Interviewer: The target is a DUF5666 domain-containing protein from Actinomycetes, with this sequence: MLVLPVDGSHMLLVLAQPVPQFKDKANGVAATDRVSGAPLVEVPVALTLEGGQPQVLRVSVPQPAVPKDLAVGQTVRASGLTFVSGEKNGRTWQIFRASALTAVRPG

The starting design is an 85-residue minibinder: SRAILRRIIRKARRRIRNLRRIARENKNAKARAMARKIAGAFRRHLKDIRDGKLTLKEAQENFTLLTVLYLLFLAKYKIKVNDND

Modelled complex:
């Protein structure tokens, strides 16, 4: 399994409300954080790098570690942002994961 | 379509070449090590495509994630490459 720390200092723009992450969507099996047992959610966000086009990604985060009143258009930062890649049934899977999202106040 | 897959392969190969150059030439040892790891991730994706292990949707989705990883890496170390050609 490949785990790469990623620069989490960039501001991320929330594009939609978090949605539940599934381990097995067809059978309704929810994904949970291994340490806390909390449900995982995917948060769709936009990342704009200097001089580049906006990139859309989904970040997997434990539900309790998402700000309570998260709003579309709100700016957040990701704590413990990592790129994770593994193999299941001979196929590579990849995901961005964060231990928390933190609201960023302008100023 | 097959055109989308060919474009993914072409871009991935170019990014591998860029990352290998960074791994040889960048003055920052952490950047060199990370470039090697990211190049490996692209090579593994190309292998999965070549081996017919991925649907087109999976190939696109995996490539999107690798693209974000690549761009975040370049931004962190302030590396400029020409990916538009």
């Amino acid at each position: 399994m490949l785990v790469l720390p990623v620069d989490g200092s960039h501001m991320l723009l929330v594009l939609a409300q978090p949605v539940p992450q599934f381990k097995d969507k067809a059978n309704g099996v929810a994904a949970t954080d291994r340490v806390s047992g909390a449900p995982l959610v995917e948060v769709p966000v936009a990342l704009t790098l200097e001089g580049g086009q906006p990139q859309v990604l989904r970040v997997s985060v434990p539900q309790p570690a998402v700000p309570k009143d998260l709003a579309v258009g709100q700016t957040v930062r990701a704590s413990g942002l990592t790129f994770v890649s593994g193999e299941k049934n001979g196929r590579t899977w990849q995901i961005f994961r964060a231990s928390a999202l933190t609201a960023v106040r302008p100023g | 379509s097959r055109a989308i897959l060919r474009r993914i392969i072409r871009k991935a190969r170019r990014r591998i070449r860029n990352l290998r150059r960074i791994a040889r030439e960048n003055k920052n040892a952490k950047a060199r090590a990370m470039a090697r790891k990211i190049a490996g991730a692209f090579r593994r994706h190309l292998k999965d495509i070549r081996d017919g292990k991925l649907t087109l949707k999976e190939a696109q989705e995996n490539f999107t994630l690798l693209t974000v990883l690549y761009l975040l890496f370049l931004a962190k170390y302030k590396i400029k490459v020409n990916d538009n050609d």

Where do they meet?

Designer: The structures and binding effects here are all predicted by computation, and none is measured. The site is mostly strands, with nonpolar target residues L4, L47, F83 and F96 alongside polar Q55, R91, T92 and Q94. Target loops add V6, D7, H10 and L49.

The binder's third helix supplies most of the packing, through L65, L66, V68, L69, L71, L72, A75 and K76. Its second helix sets M34 and K37 against target L4, while binder D48, K53, E58 and N62 make polar contacts along the target's R91 to Q94 stretch. This design is the current lead as we begin.

Interviewer: What does L66I do?

Designer: The mutant ranks far lower. Binder L66, in the third helix, rests against target Q94, and with isoleucine no reliable bound arrangement emerges. The side chains are the same size, but isoleucine branches next to the backbone, which may suit the helix or the local packing less well.

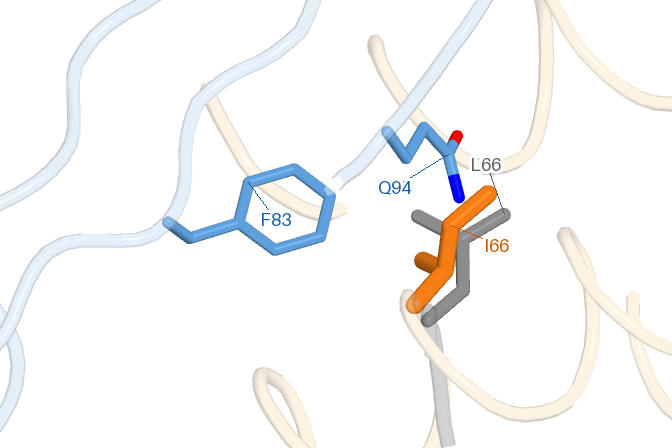
L66I overlaid on the earlier pose, with the old side chain gray, the new one orange, and target F83 and Q94 blue. The close-ups each come from a single predicted structure, whose polar contacts are dashed; the text goes by what most predictions agree on, which may be fewer bonds.

Interviewer: And N26H, in a binder loop?

Designer: It is predicted to bind much more weakly. N26 has no persistent contact with the target, yet the histidine mutant cannot be placed with confidence. The contacts don't explain this, though asparagine may help shape the loop.

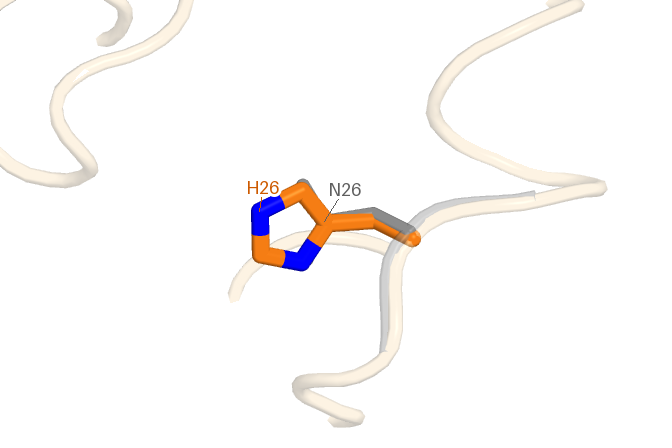
N26H on the earlier pose, with no target residue near enough to draw.

Interviewer: How does L69H fare?

Designer: Far lower in rank than the current lead. Binder L69 reaches from the third helix to target L4 and F83, both nonpolar. Histidine leaves the binding mode uncertain, plausibly because burying a polar ring there costs it favorable contact with water.

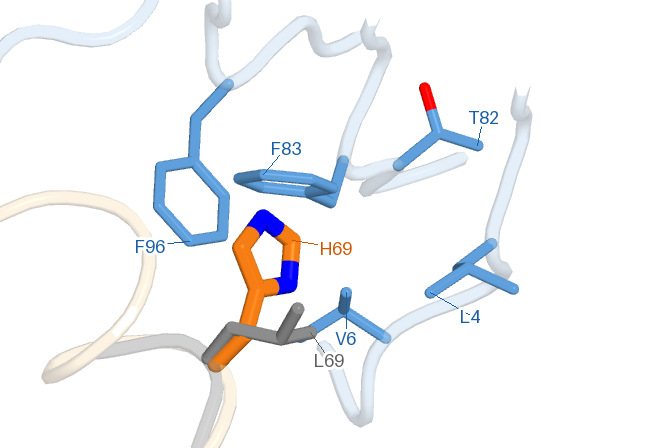
L69H on the earlier pose, among target L4, V6, T82, F83 and F96.

Interviewer: What about V68Y, one position back?

Designer: That ranks much lower too. The binder's valine sits against target Q55 and F96, and the tyrosine mutant finds no clear placement. A large aromatic ring may need more room than this part of the interface offers.

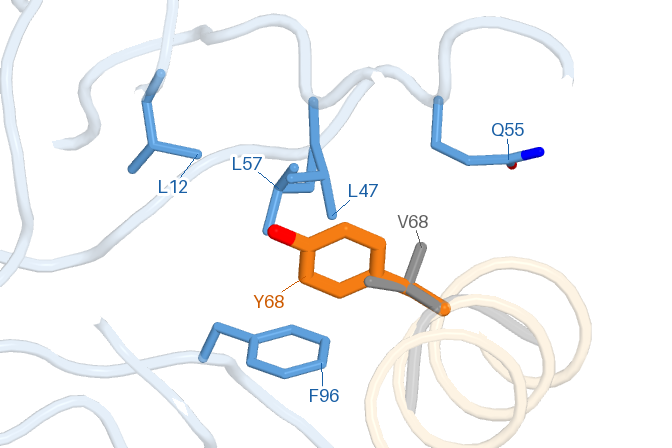
V68Y on the earlier pose, with target L12, L47, Q55, L57 and F96.

Interviewer: In the second helix, what comes of K37M?

Designer: Predicted binding is far weaker. Binder K37 leans on target L4, as lysine can through its hydrocarbon stem. Methionine could in principle do likewise, yet the complex becomes uncertain. Packing alone doesn't account for that, so the lost charge may matter.

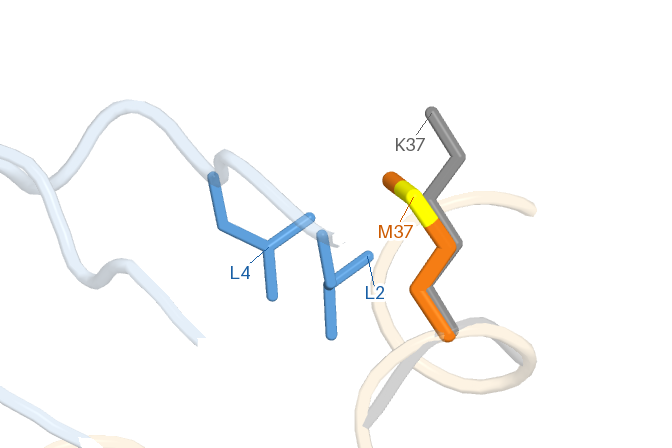
K37M on the earlier pose, beside target L2 and L4.

Interviewer: What happens with K53Y?

Designer: It ranks far below the current lead. K53 lies in a binder loop and hydrogen-bonds through its backbone to target R91. Tyrosine has the same backbone atoms but gives no dependable complex, suggesting that the side chain's flexibility or charge helps position this loop.

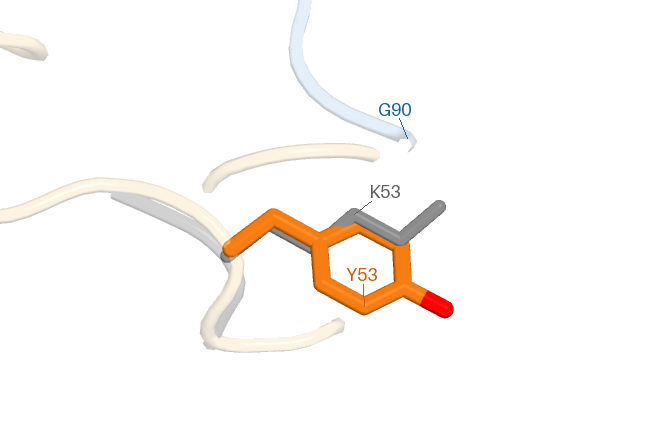
K53Y on the earlier pose, near target G90.

Interviewer: And K53Q at the same position?

Designer: This mutant ranks lower, though by less than the tyrosine. Its placement is also uncertain, so the backbone bond to target R91 cannot be assumed to survive. Glutamine is flexible and polar, perhaps a closer substitute for lysine, but it is shorter and uncharged.

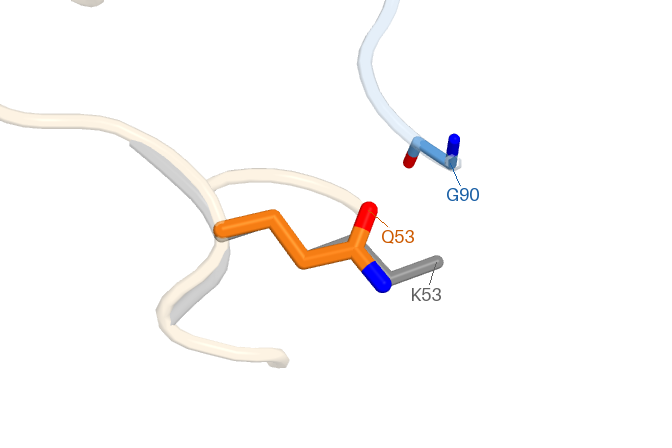
K53Q on the earlier pose, with target G90.

Interviewer: How does L69W compare with the current lead?

Designer: It is predicted to bind far more weakly. Leucine's fit against target L4 and F83 gives way to an unresolved interface. Tryptophan is largely nonpolar, so taken with histidine, this suggests that size and shape matter here as well as polarity.

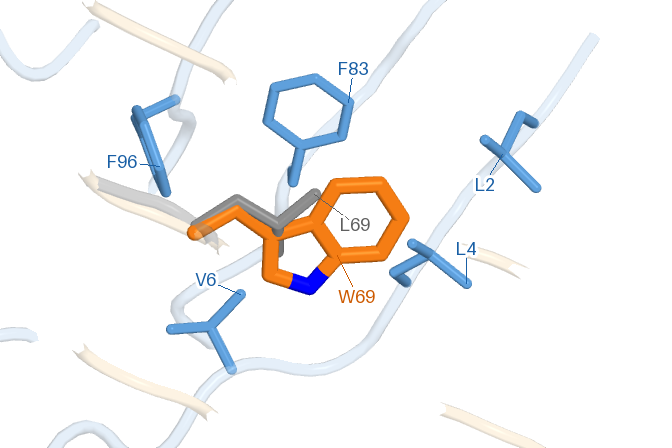
L69W on the earlier pose, among target L2, L4, V6, F83 and F96.

Interviewer: Where does V68R land?

Designer: Much lower in rank. Valine's contacts with target Q55 and F96 are replaced by no trustworthy arrangement. Arginine and tyrosine differ chemically, but both are much larger than valine, making crowding a reasonable shared explanation.

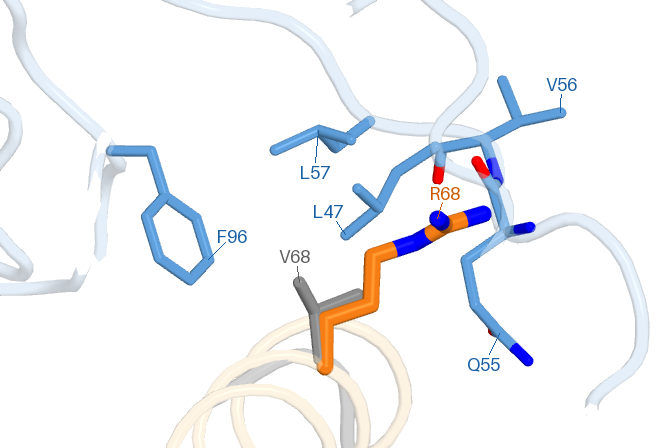
V68R on the earlier pose, with target L47, Q55, V56, L57 and F96.

Interviewer: Further along the third helix, what does K76V do?

Designer: The mutant ranks far lower. Binder K76 lies against target D7, an acidic loop residue, and with valine the binder has no well-defined position. A short, branched, nonpolar side chain is probably a poor partner for aspartate, and valine is also less favorable in helices.

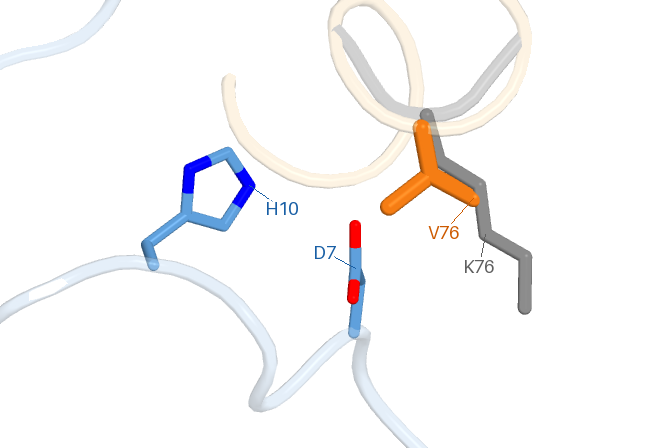
K76V on the earlier pose, near target D7 and H10.

Interviewer: What about R44Q?

Designer: It is expected to bind much more weakly. Binder R44, on the second helix, only grazes target L2 and T92, yet glutamine leaves the complex in doubt. Such light contacts don't explain so large an effect. The starting design remains the current lead.

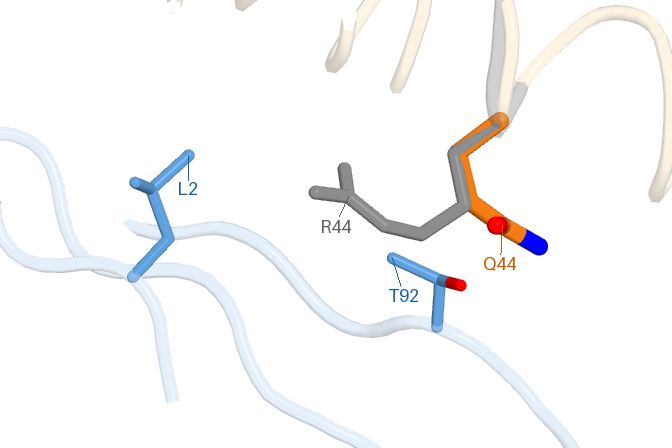
R44Q on the earlier pose, beside target L2 and T92.

Interviewer: How does K76Q fare?

Designer: It ranks far higher and becomes the current lead. Glutamine lies against target D7 as lysine did, and elsewhere binder V68 gains contact with target L57. Glutamine keeps the polarity and much of the reach that valine lacks, and may let the helix settle more closely. A positive charge opposite D7 is apparently unnecessary.

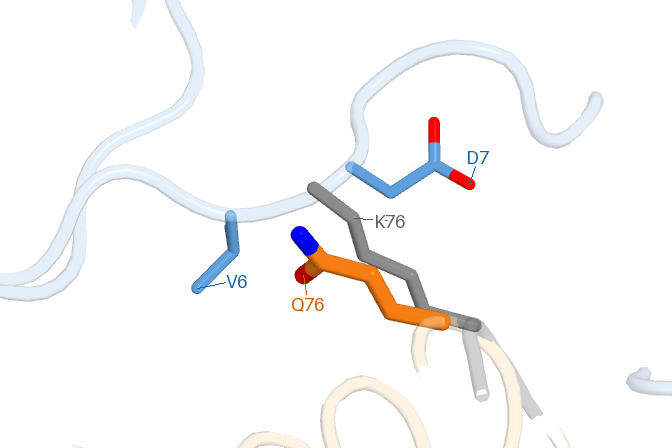
K76Q with target V6 and D7.

Interviewer: With Q76 carried forward, what does K53W do?

Designer: That mutant ranks far lower. In the current lead, binder K53 hydrogen-bonds to the backbone of target G90, besides its own backbone bond to target R91. Tryptophan yields no convincing complex. As with tyrosine and glutamine, the likely loss is lysine's long, flexible, charged side chain.

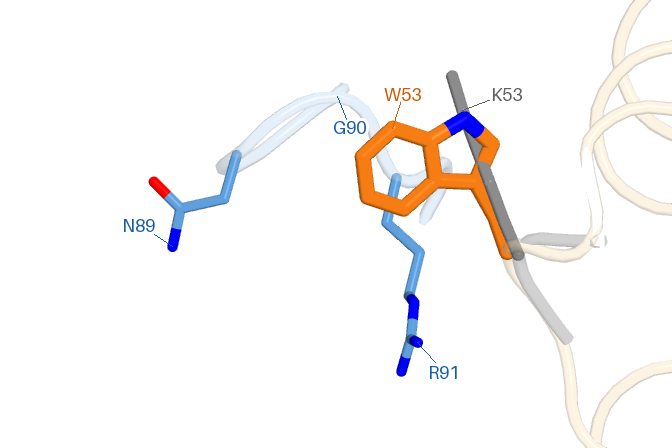
K53W on the earlier pose, with target N89, G90 and R91.

Interviewer: And L69Y?

Designer: Predicted binding is much weaker. Tyrosine keeps leucine's contacts with target L4 and F83, adds V6 and F96, and hydrogen-bonds to the backbone of target P5. Binder M34 also gains target P5, and binder L66 gains target F83.

However, binder N62 trades its backbone bond to target Q94 for a bond to the backbone of target T92, and binder V68 loses target L57. The ring may shift the interface unfavorably, so added contacts need not mean a better fit.

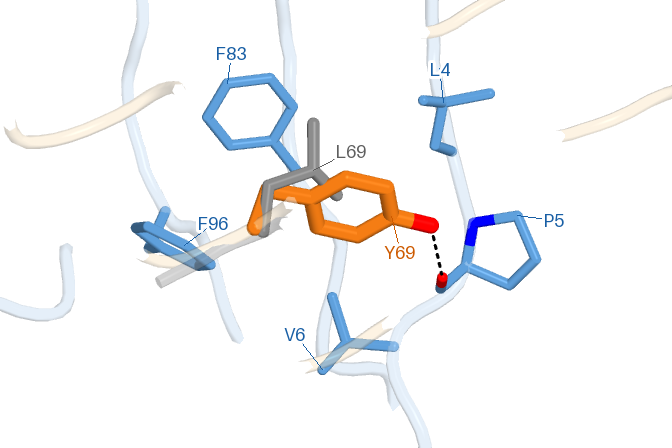
L69Y among target L4, P5, V6, F83 and F96.

Interviewer: What comes of L72Y?

Designer: It ranks far below the current lead. Binder L72, on the third helix, nestles among target V6, H10, L47 and F96. Tyrosine retains these and also reaches target L81, so the contacts don't explain the drop. Accommodating its bulk or its hydroxyl may carry a cost.

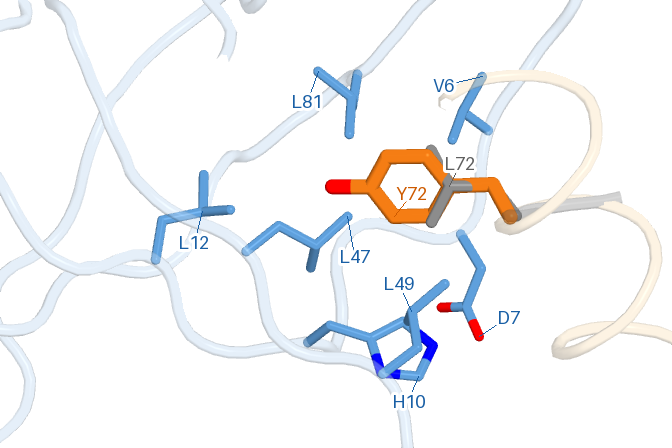
L72Y with target V6, D7, H10, L12, L47, L49 and L81.

Interviewer: How about Q76E?

Designer: This one is predicted to bind far more weakly. Glutamine's contact with target D7 disappears, and glutamate finds no lasting partner. Elsewhere, binder K37 loses target L2, binder K53 loses its bond to target G90, and binder V68 loses target Q55. Since glutamate has nearly glutamine's shape, repulsion from the negatively charged D7 is the likely cause.

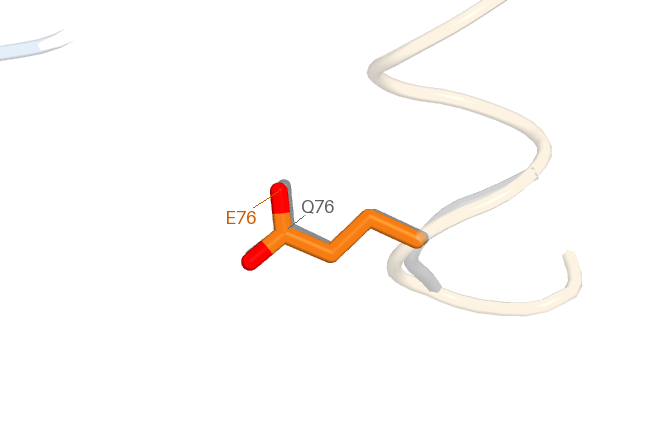
Q76E with the old binder overlaid on the new pose and no target residue near enough to draw.

Interviewer: What does L54D do?

Designer: It ranks higher, so D54 joins Q76 in the current lead. Both leucine and aspartate at this binder loop position only brush target R91. Meanwhile, binder V68 loses target L57 and binder L72 loses target V6, so direct contacts don't explain the gain. A negative charge near the arginine may help, although no salt bridge from D54 is predicted.

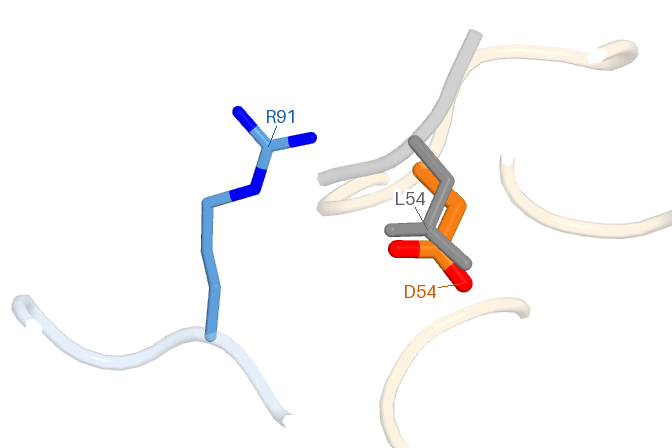
L54D beside target R91.

Interviewer: And I38Q?

Designer: The mutant ranks much lower and is not kept. Binder I38, in the second helix, has only marginal contact with target L4, yet glutamine leaves no reliable placement. Possibly the nonpolar side chain supports the binder's own helix packing, which target contacts wouldn't reveal.

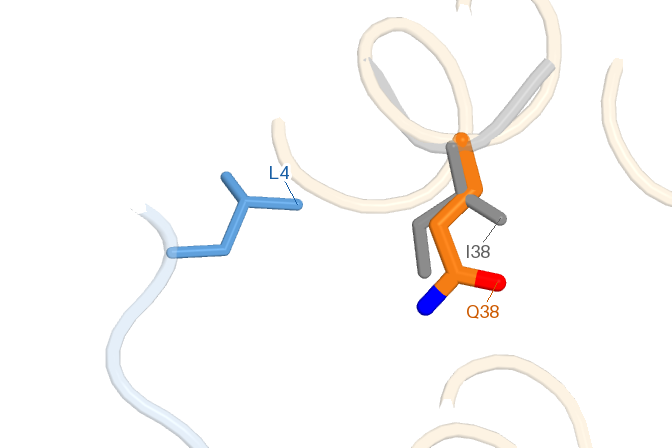
I38Q on the earlier pose, near target L4.

Interviewer: Which design is best overall?

Designer: The one carrying K76Q and L54D. It ranks far higher than the start, and its interface is predicted with confidence. Its sequence is: SRAILRRIIRKARRRIRNLRRIARENKNAKARAMARKIAGAFRRHLKDIRDGKDTLKEAQENFTLLTVLYLLFLAQYKIKVNDND

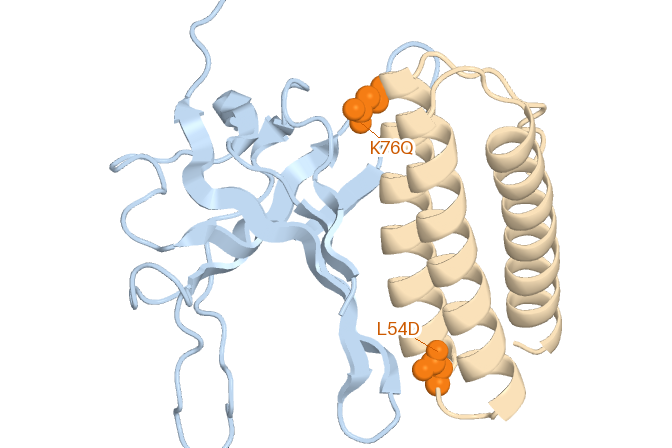
The whole final complex, with the target pale blue, the binder pale orange, and the L54D and K76Q side chains as orange spheres.

Interviewer: So what does this target want from a binder?

Designer: The predictions favor a helical face of modestly sized nonpolar side chains. Binder L65 and L66 cover target Q94, F96 and F83, and binder V68 meets target Q55 and F96. Binder L69 sits on target L4 and F83, and binder L72 on target H10, L47 and F96. Binder M34, L71 and A75 extend that surface, though no mutation tests them.

Around it, they favor specific polar partners: neutral glutamine at binder position 76 against target D7, lysine at 53 reaching target G90, and lysine at 37 against target L2 and L4. Near target R91 they favor aspartate at 54, alongside the salt bridge from binder E58. Binder D48 and N62 supply hydrogen bonds to target T92 and Q94.

They disfavor rings at binder positions 53, 68, 69 and 72, arginine at 68, isoleucine at 66, and valine or glutamate at 76. They also favor keeping binder N26, I38 and R44, even though these make little or no contact with the target.